The surface this binder covers is a mostly helical face of its target, an HPt domain-containing protein from Planctomycetota. It combines hydrophobic side chains, several glutamates, a short loop and a stretch of helix where glycine and alanine leave the backbone accessible.

Target sequence: MKANLNDIADCRKSKWENDEIVFDKDEALGINANEEEFLKELAEMFIDGLPEQLSSIKEAVQRRDNNALEKSAHKLKGAVANFGNNSMFKVALSLEMMGRENRLEDVVEAYGALTREATRLVNALRNFIKSK

The starting design is a 93-residue minibinder: SDFTPLEQEEIARLAHFIARLLGLLNDGSGSPSEEEILRRLRRARRREGTLREAGAALAEELARGLAPADRETFRRAVEAFADRAVRVAAARQ

All structures and binding effects described here are predicted by computation, not measured in a laboratory. Each variant is built from the current lead, the best design so far, and compared with it. Swaps are always in the binder, and target residues are labelled as such. The first lead is the starting design, which cannot be placed on the target with confidence.

## Variant 1: L24A and S29F

With L24A in helix 1 and S29F in the following loop, predicted binding drops. Neither this variant nor the start docks reliably, so contacts cannot explain the decline. The start remains the lead.

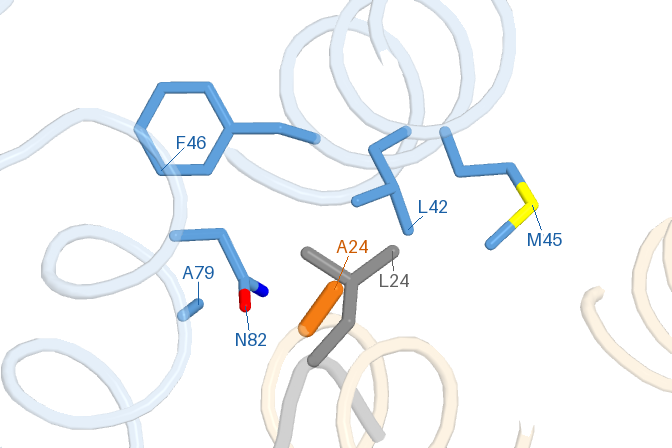
L24A near target L42, M45, F46 and A79, with the old side chain gray, the new one orange and target residues blue. In every panel, a dashed line is a polar contact in that particular model; the text counts only contacts that most of the models share.

## Variant 2: T73W

The T73W variant, altered in helix 4, seems to have lower modelled affinity than the current lead. Its placement is still uncertain, leaving no structural explanation, and threonine stays.

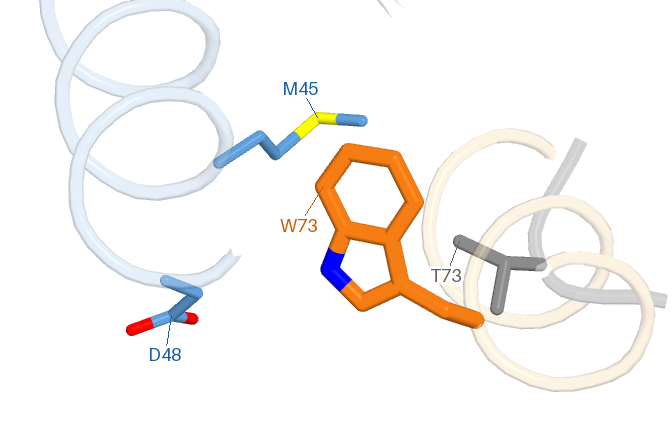
T73W with target M45 and D48.

## Variant 3: D27G

For the loop swap D27G, the prediction is a large improvement. The binder now takes a defined position, with G27 just brushing target H74, K75 and G78. Glycine has no side chain and allows unusual backbone angles, so it may let the loop turn close to this helix. The variant becomes the current lead.

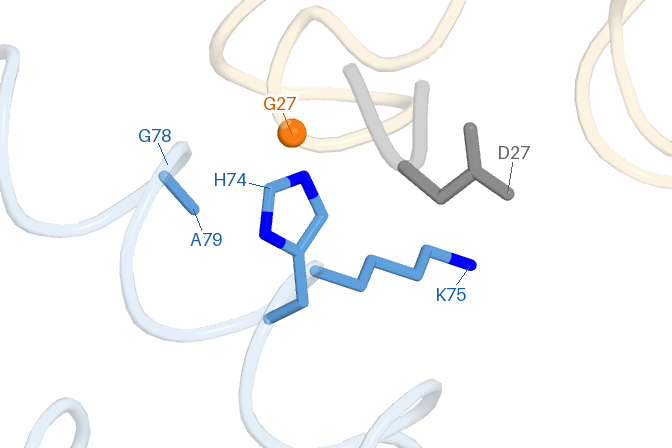
D27G with target H74, K75, G78 and A79.

## Variant 4: G27Q

G27Q appears to compromise computed binding severely. The light contact with target H74, K75 and G78 gives way to an uncertain placement of the whole binder. Neutral glutamine shares this trouble with aspartate, which suggests that size or backbone freedom matters more than charge. G27 is kept.

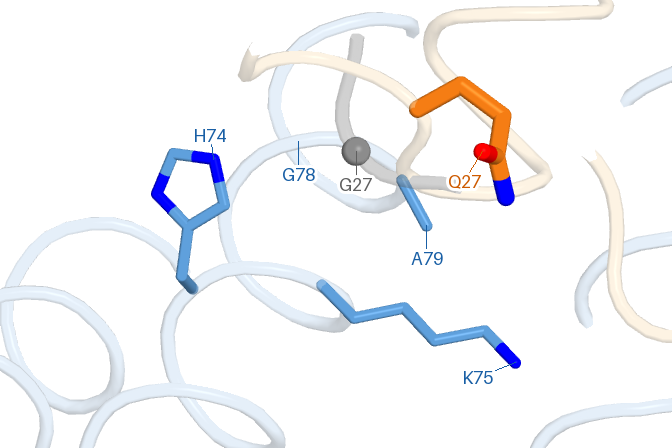
G27Q laid onto the earlier design's pose, beside target H74, K75, G78 and A79.

## Variant 5: L24F

Predicted affinity following L24F turns out lower. Leucine rests against target M45, F46 and A79, and phenylalanine also reaches target L42, N82 and F83. Binder G27 and S29 gain hydrogen bonds to target H74, and binder T73 meets target M45.

However, the backbone hydrogen bond between binder G23 and target A79 disappears. The larger ring may shift the helix at a cost that the added contacts do not repay. Leucine stays.

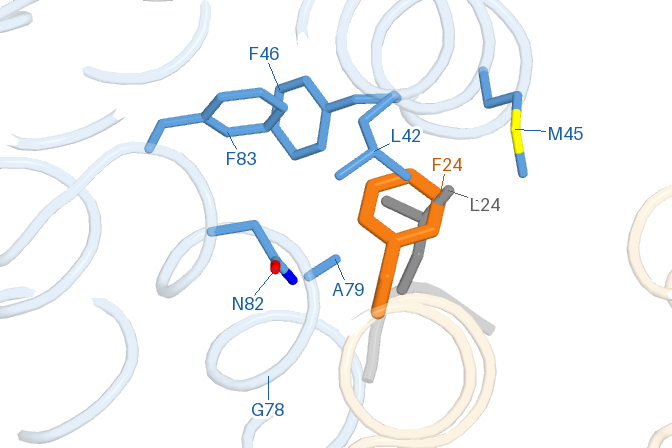
L24F among target L42, M45, F46, A79, N82 and F83.

## Variant 6: H16N and R20Y

With H16N and R20Y in helix 1, modelled binding falls sharply. In the lead, H16 hydrogen-bonds to the backbone of target I31 and lies against target N32 and A33. Binder R20 leans on target I31 and F38 and hydrogen-bonds to target N82 through both backbone and side chain.

The variant has no dependable placement and is set aside. A shorter amide and a rigid ring may fail to reproduce that network, though their effects cannot be separated.

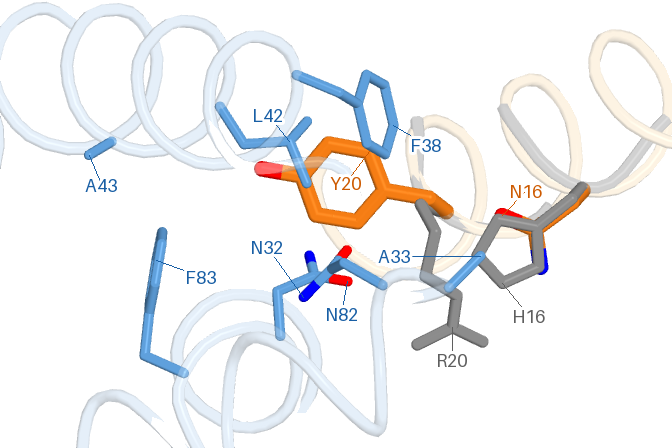
R20Y and H16N laid onto the earlier design's pose, with target N32, A33, F38, L42 and N82.

## Variant 7: G23M and A80R

The variant carrying G23M and A80R has much higher expected affinity. In helix 1, M23 keeps the backbone hydrogen bond to target A79 and adds packing against target G78. In helix 4, where alanine has no lasting contact, R80 forms a salt bridge with target E41. Binder V88 also meets target E35.

Covering a glycine and pairing opposite charges are both plausible gains, but neither is tested alone. Both swaps pass into the current lead.

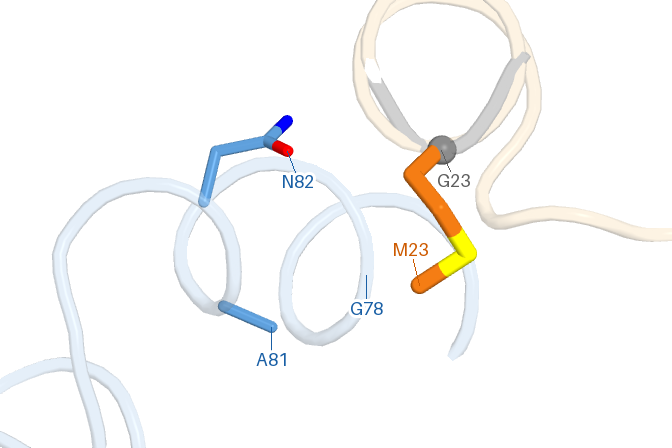
G23M with target G78, A81 and N82.

## Variant 8: L21P

For L21P, the prediction is a steep decline. Leucine contacts target M45, whereas proline contacts target L42, as binder R20 now does too. Proline lacks a backbone amide hydrogen and probably distorts helix 1, besides giving up leucine's hydrophobic fit. L21 is retained.

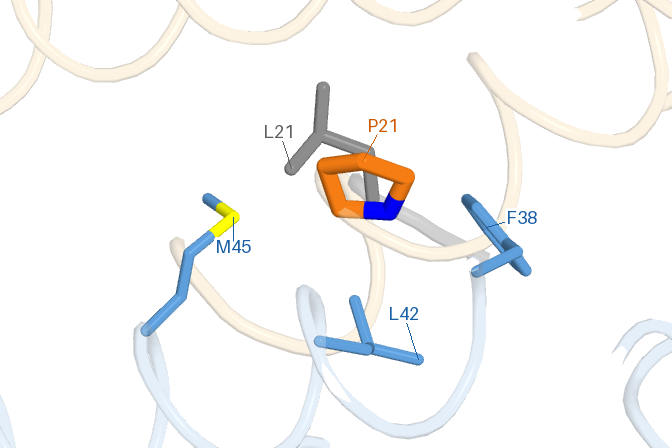
L21P with target F38, L42 and M45.

## Variant 9: F17W and F81Y

Together, F17W in helix 1 and F81Y in helix 4 appear to weaken computed binding greatly. Position 17 still touches target E35 and F38, position 81 still touches target F38 and E41, and binder R92 gains a salt bridge to target E35. These contacts do not explain the loss, although bulkier, more polar rings may fit less well. Neither swap is kept.

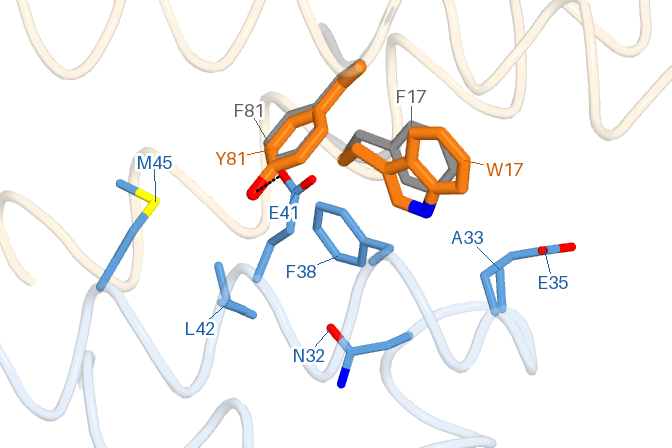
F81Y and F17W around target E35, F38 and E41.

## Variant 10: D70Q

Predicted affinity following D70Q turns out essentially unchanged. Neither residue at this helix 4 position holds a contact with the target, so the charge probably matters little to the interface. The lead keeps D70.

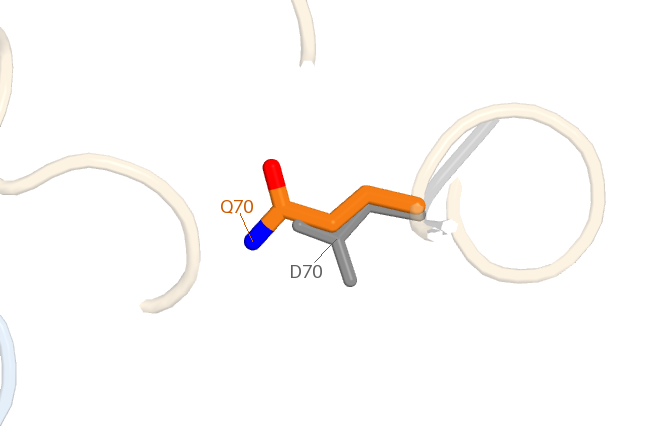
D70Q, with no target residue close enough to draw.

## Variant 11: F17L and R80N

With F17L and R80N, modelled binding drops a long way. L17 still reaches target F38 but loses target E35, and the short, neutral N80 cannot replace the salt bridge to target E41. Binder F81 and V88 also lose their respective contacts with target E41 and E35. The grip on the glutamates seems to loosen, through either swap or both, and the lead stands.

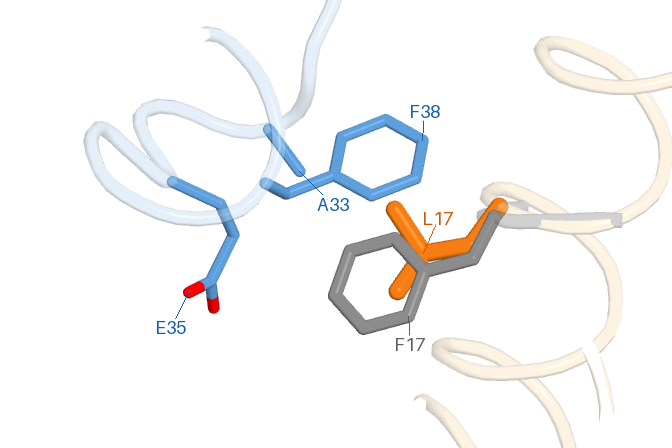
F17L with target A33, E35 and F38.

## Variant 12: L24H and R84V

The L24H and R84V variant seems far weaker in predicted affinity. H24 keeps target M45 and F46 but trades target A79 for L42, and binder M23 loses its backbone bond to target A79. In helix 4, R84 lies along target E37 and F38, while valine only grazes target E35 and E37.

A polar ring in a hydrophobic patch and a shortened side chain could each contribute, despite a new salt bridge from binder R87 to target E37. Both swaps are dropped.

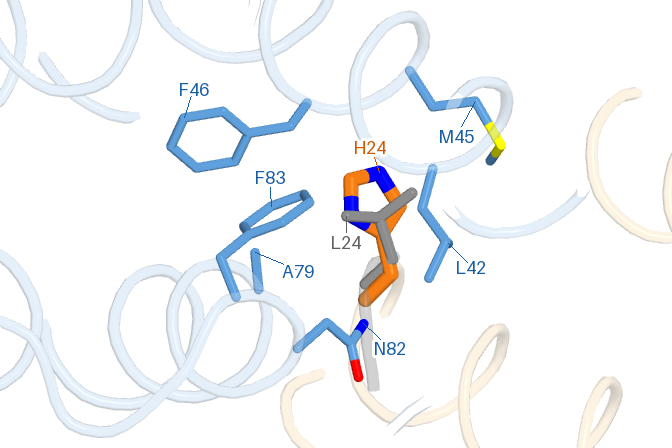
L24H among target L42, M45, F46 and A79.

## Variant 13: L21R and R84K

For L21R with R84K, the computed result is a large decline. R21 still lies against target M45, but brings a charge to a hydrophobic contact. K84 keeps target F38 and loses target E37. Either change could be costly, and the current lead is unaltered.

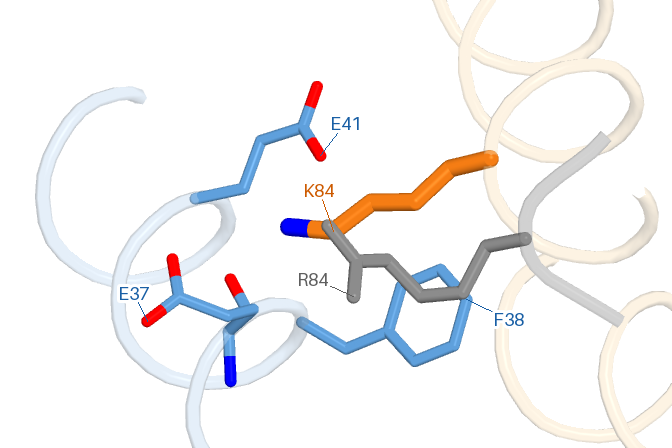
R84K with target E37, F38 and E41.

## Variant 14: F17W and G27E

Pairing F17W with G27E appears to cut predicted binding heavily. W17 retains target E35 and F38, E27 presses against target K75 where glycine only brushes it, and binder V88 loses target E35. The result fits a preference for glycine at 27, but tryptophan also features in variant 9 and may share responsibility. Neither is carried forward.

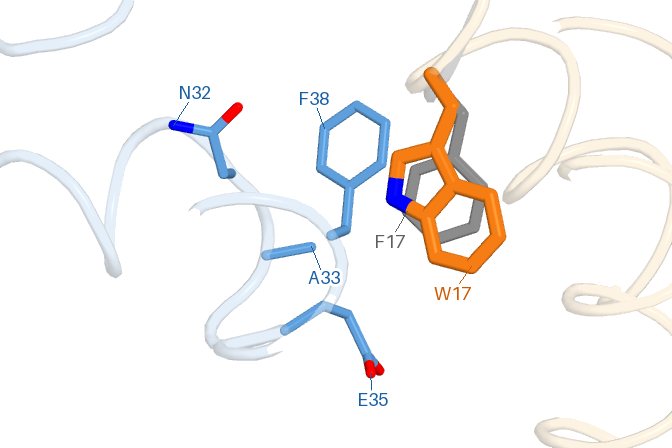
F17W with target N32, A33, E35 and F38.

## Variant 15: R13L

Modelled affinity following R13L in helix 1 turns out higher. Arginine's salt bridge to target E35 is gone, and leucine only skims target A33. However, binder R92 now pairs with target E35 and hydrogen-bonds to the backbone of target A33, against which binder H16 also settles.

The benefit may be indirect, with the removal of one arginine making room for a better-placed one. This variant becomes the current lead.

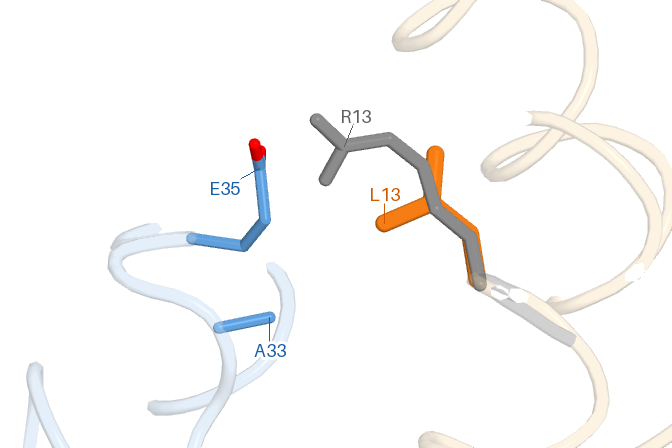
R13L with target A33 and E35.

## Variant 16: P68E

With P68E in helix 4, predicted binding holds about steady. Neither proline nor glutamate engages the target consistently, as one would expect of a position outside the interface. P68 stays.

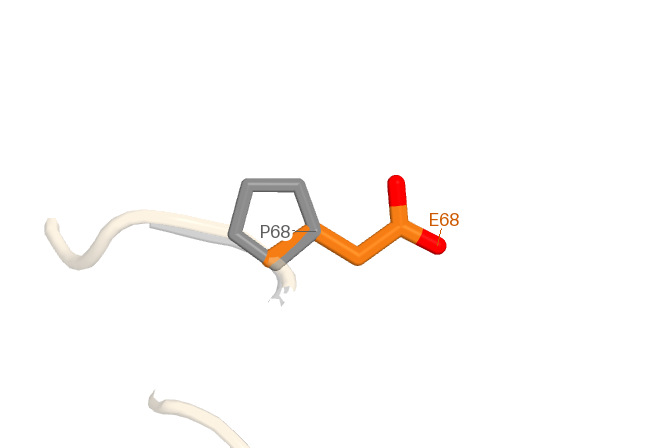
P68E, with no target residue near enough to show.

## Variant 17: R20L and L24V

The R20L and L24V variant has much lower expected affinity. L20 contacts target I31, N32, F38 and L42 and keeps its backbone bond to target N82, but cannot make the side-chain bond. V24 exchanges target A79 for L42 and N82, and binder H16 stops packing against target N32 and A33. Extra packing apparently fails to replace the original arrangement, and the pair is rejected.

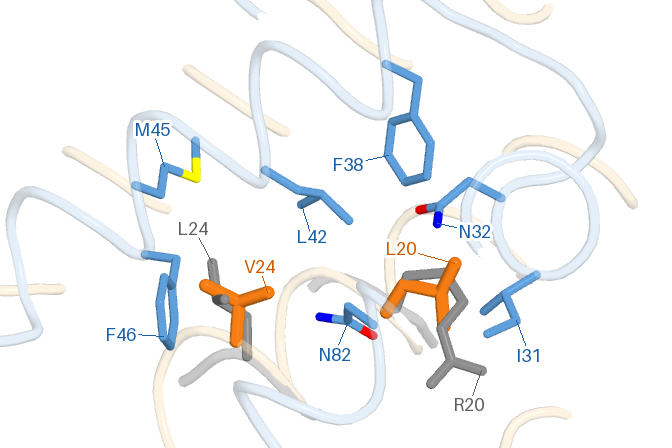
R20L and L24V with target I31, F38, L42, M45, F46 and N82.

## Variant 18: L24F

On a lead that now carries L13, M23 and R80, L24F appears to compromise computed binding severely. The ring adds target L42, but binder L21 loses target M45 and binder M23 loses its backbone bond to target A79. That bond breaks in both L24F variants, supporting the idea that leucine's shape seats helix 1 better. L24 remains.

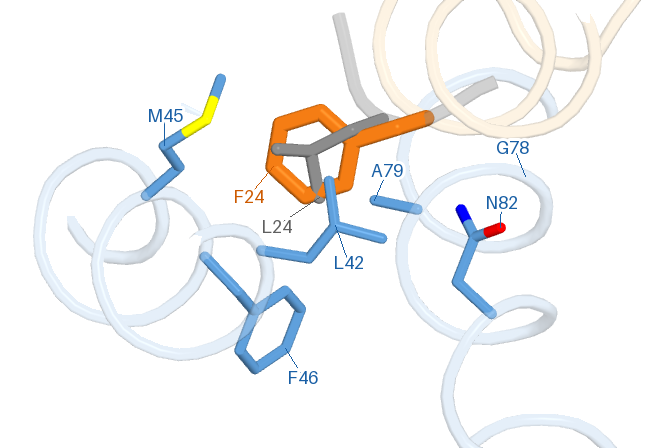
L24F with target L42, M45, F46, G78 and A79.

## Variant 19: F81A and R84K

For F81A with R84K, the prediction shows little departure from the current lead. A81 gives up target F38 and E41. K84 still lies along target E37 and F38, with its salt bridge now to target E37 instead of E41. Binder L21 gains target F38 and L42, while binder H16 loses target A33.

The repacking of L21 may offset the missing ring. Lysine's tolerance here also hints, without proof, that L21R is the costlier swap in variant 13. The lead does not change.

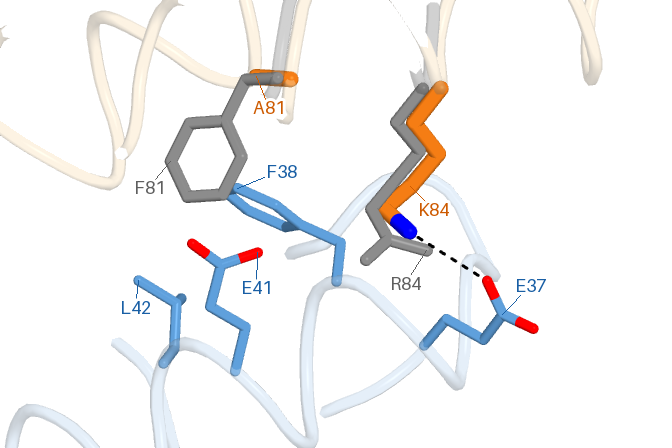
R84K and F81A with target E37, F38, E41 and L42.

## What this target wants

The best design overall is variant 15, which carries R13L, G23M, D27G and A80R. It has a confidently modelled interface and is predicted to bind far better than the start.

Final sequence: SDFTPLEQEEIALLAHFIARLLMLLNGGSGSPSEEEILRRLRRARRREGTLREAGAALAEELARGLAPADRETFRRAVERFADRAVRVAAARQ

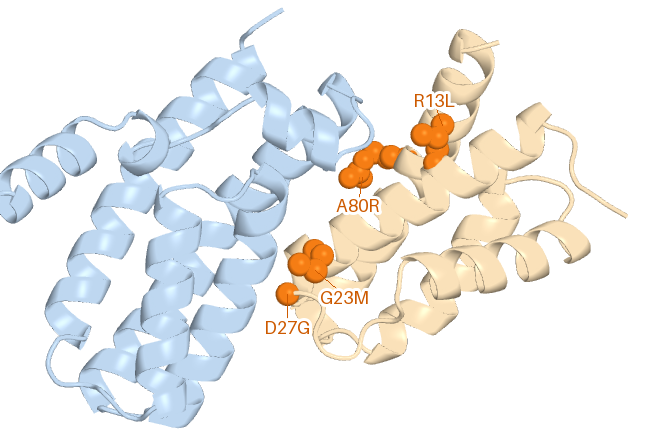
The whole final complex, with the target pale blue, the binder pale orange and side chains that differ from the start as orange spheres.

In helix 1, the predictions favor closely fitted hydrophobic side chains: F17 on target E35 and F38, L21 on target M45, M23 over target G78, and L24 against target M45, F46 and A79. Hydrogen bonds accompany them, from H16 to target I31, R20 to target N82, and the M23 backbone to target A79. The following loop does best with glycine at 27.

In helix 4, they favor long, positive side chains facing the glutamates, with R80 and R84 at target E41 and R92 at target E35, and leucine over a potentially competing arginine at binder position 13. Binder F81 and V88 add packing, although alanine at 81 is tolerated alongside lysine at 84. The swaps at 68 and 70 make little difference.

The predictions argue against aspartate or glutamine at 27, proline at 21 and phenylalanine at 24. Less directly, because the evidence comes from paired swaps, they discourage replacing H16, F17, R20 or R80, or bringing polar side chains onto the hydrophobic patch around target M45.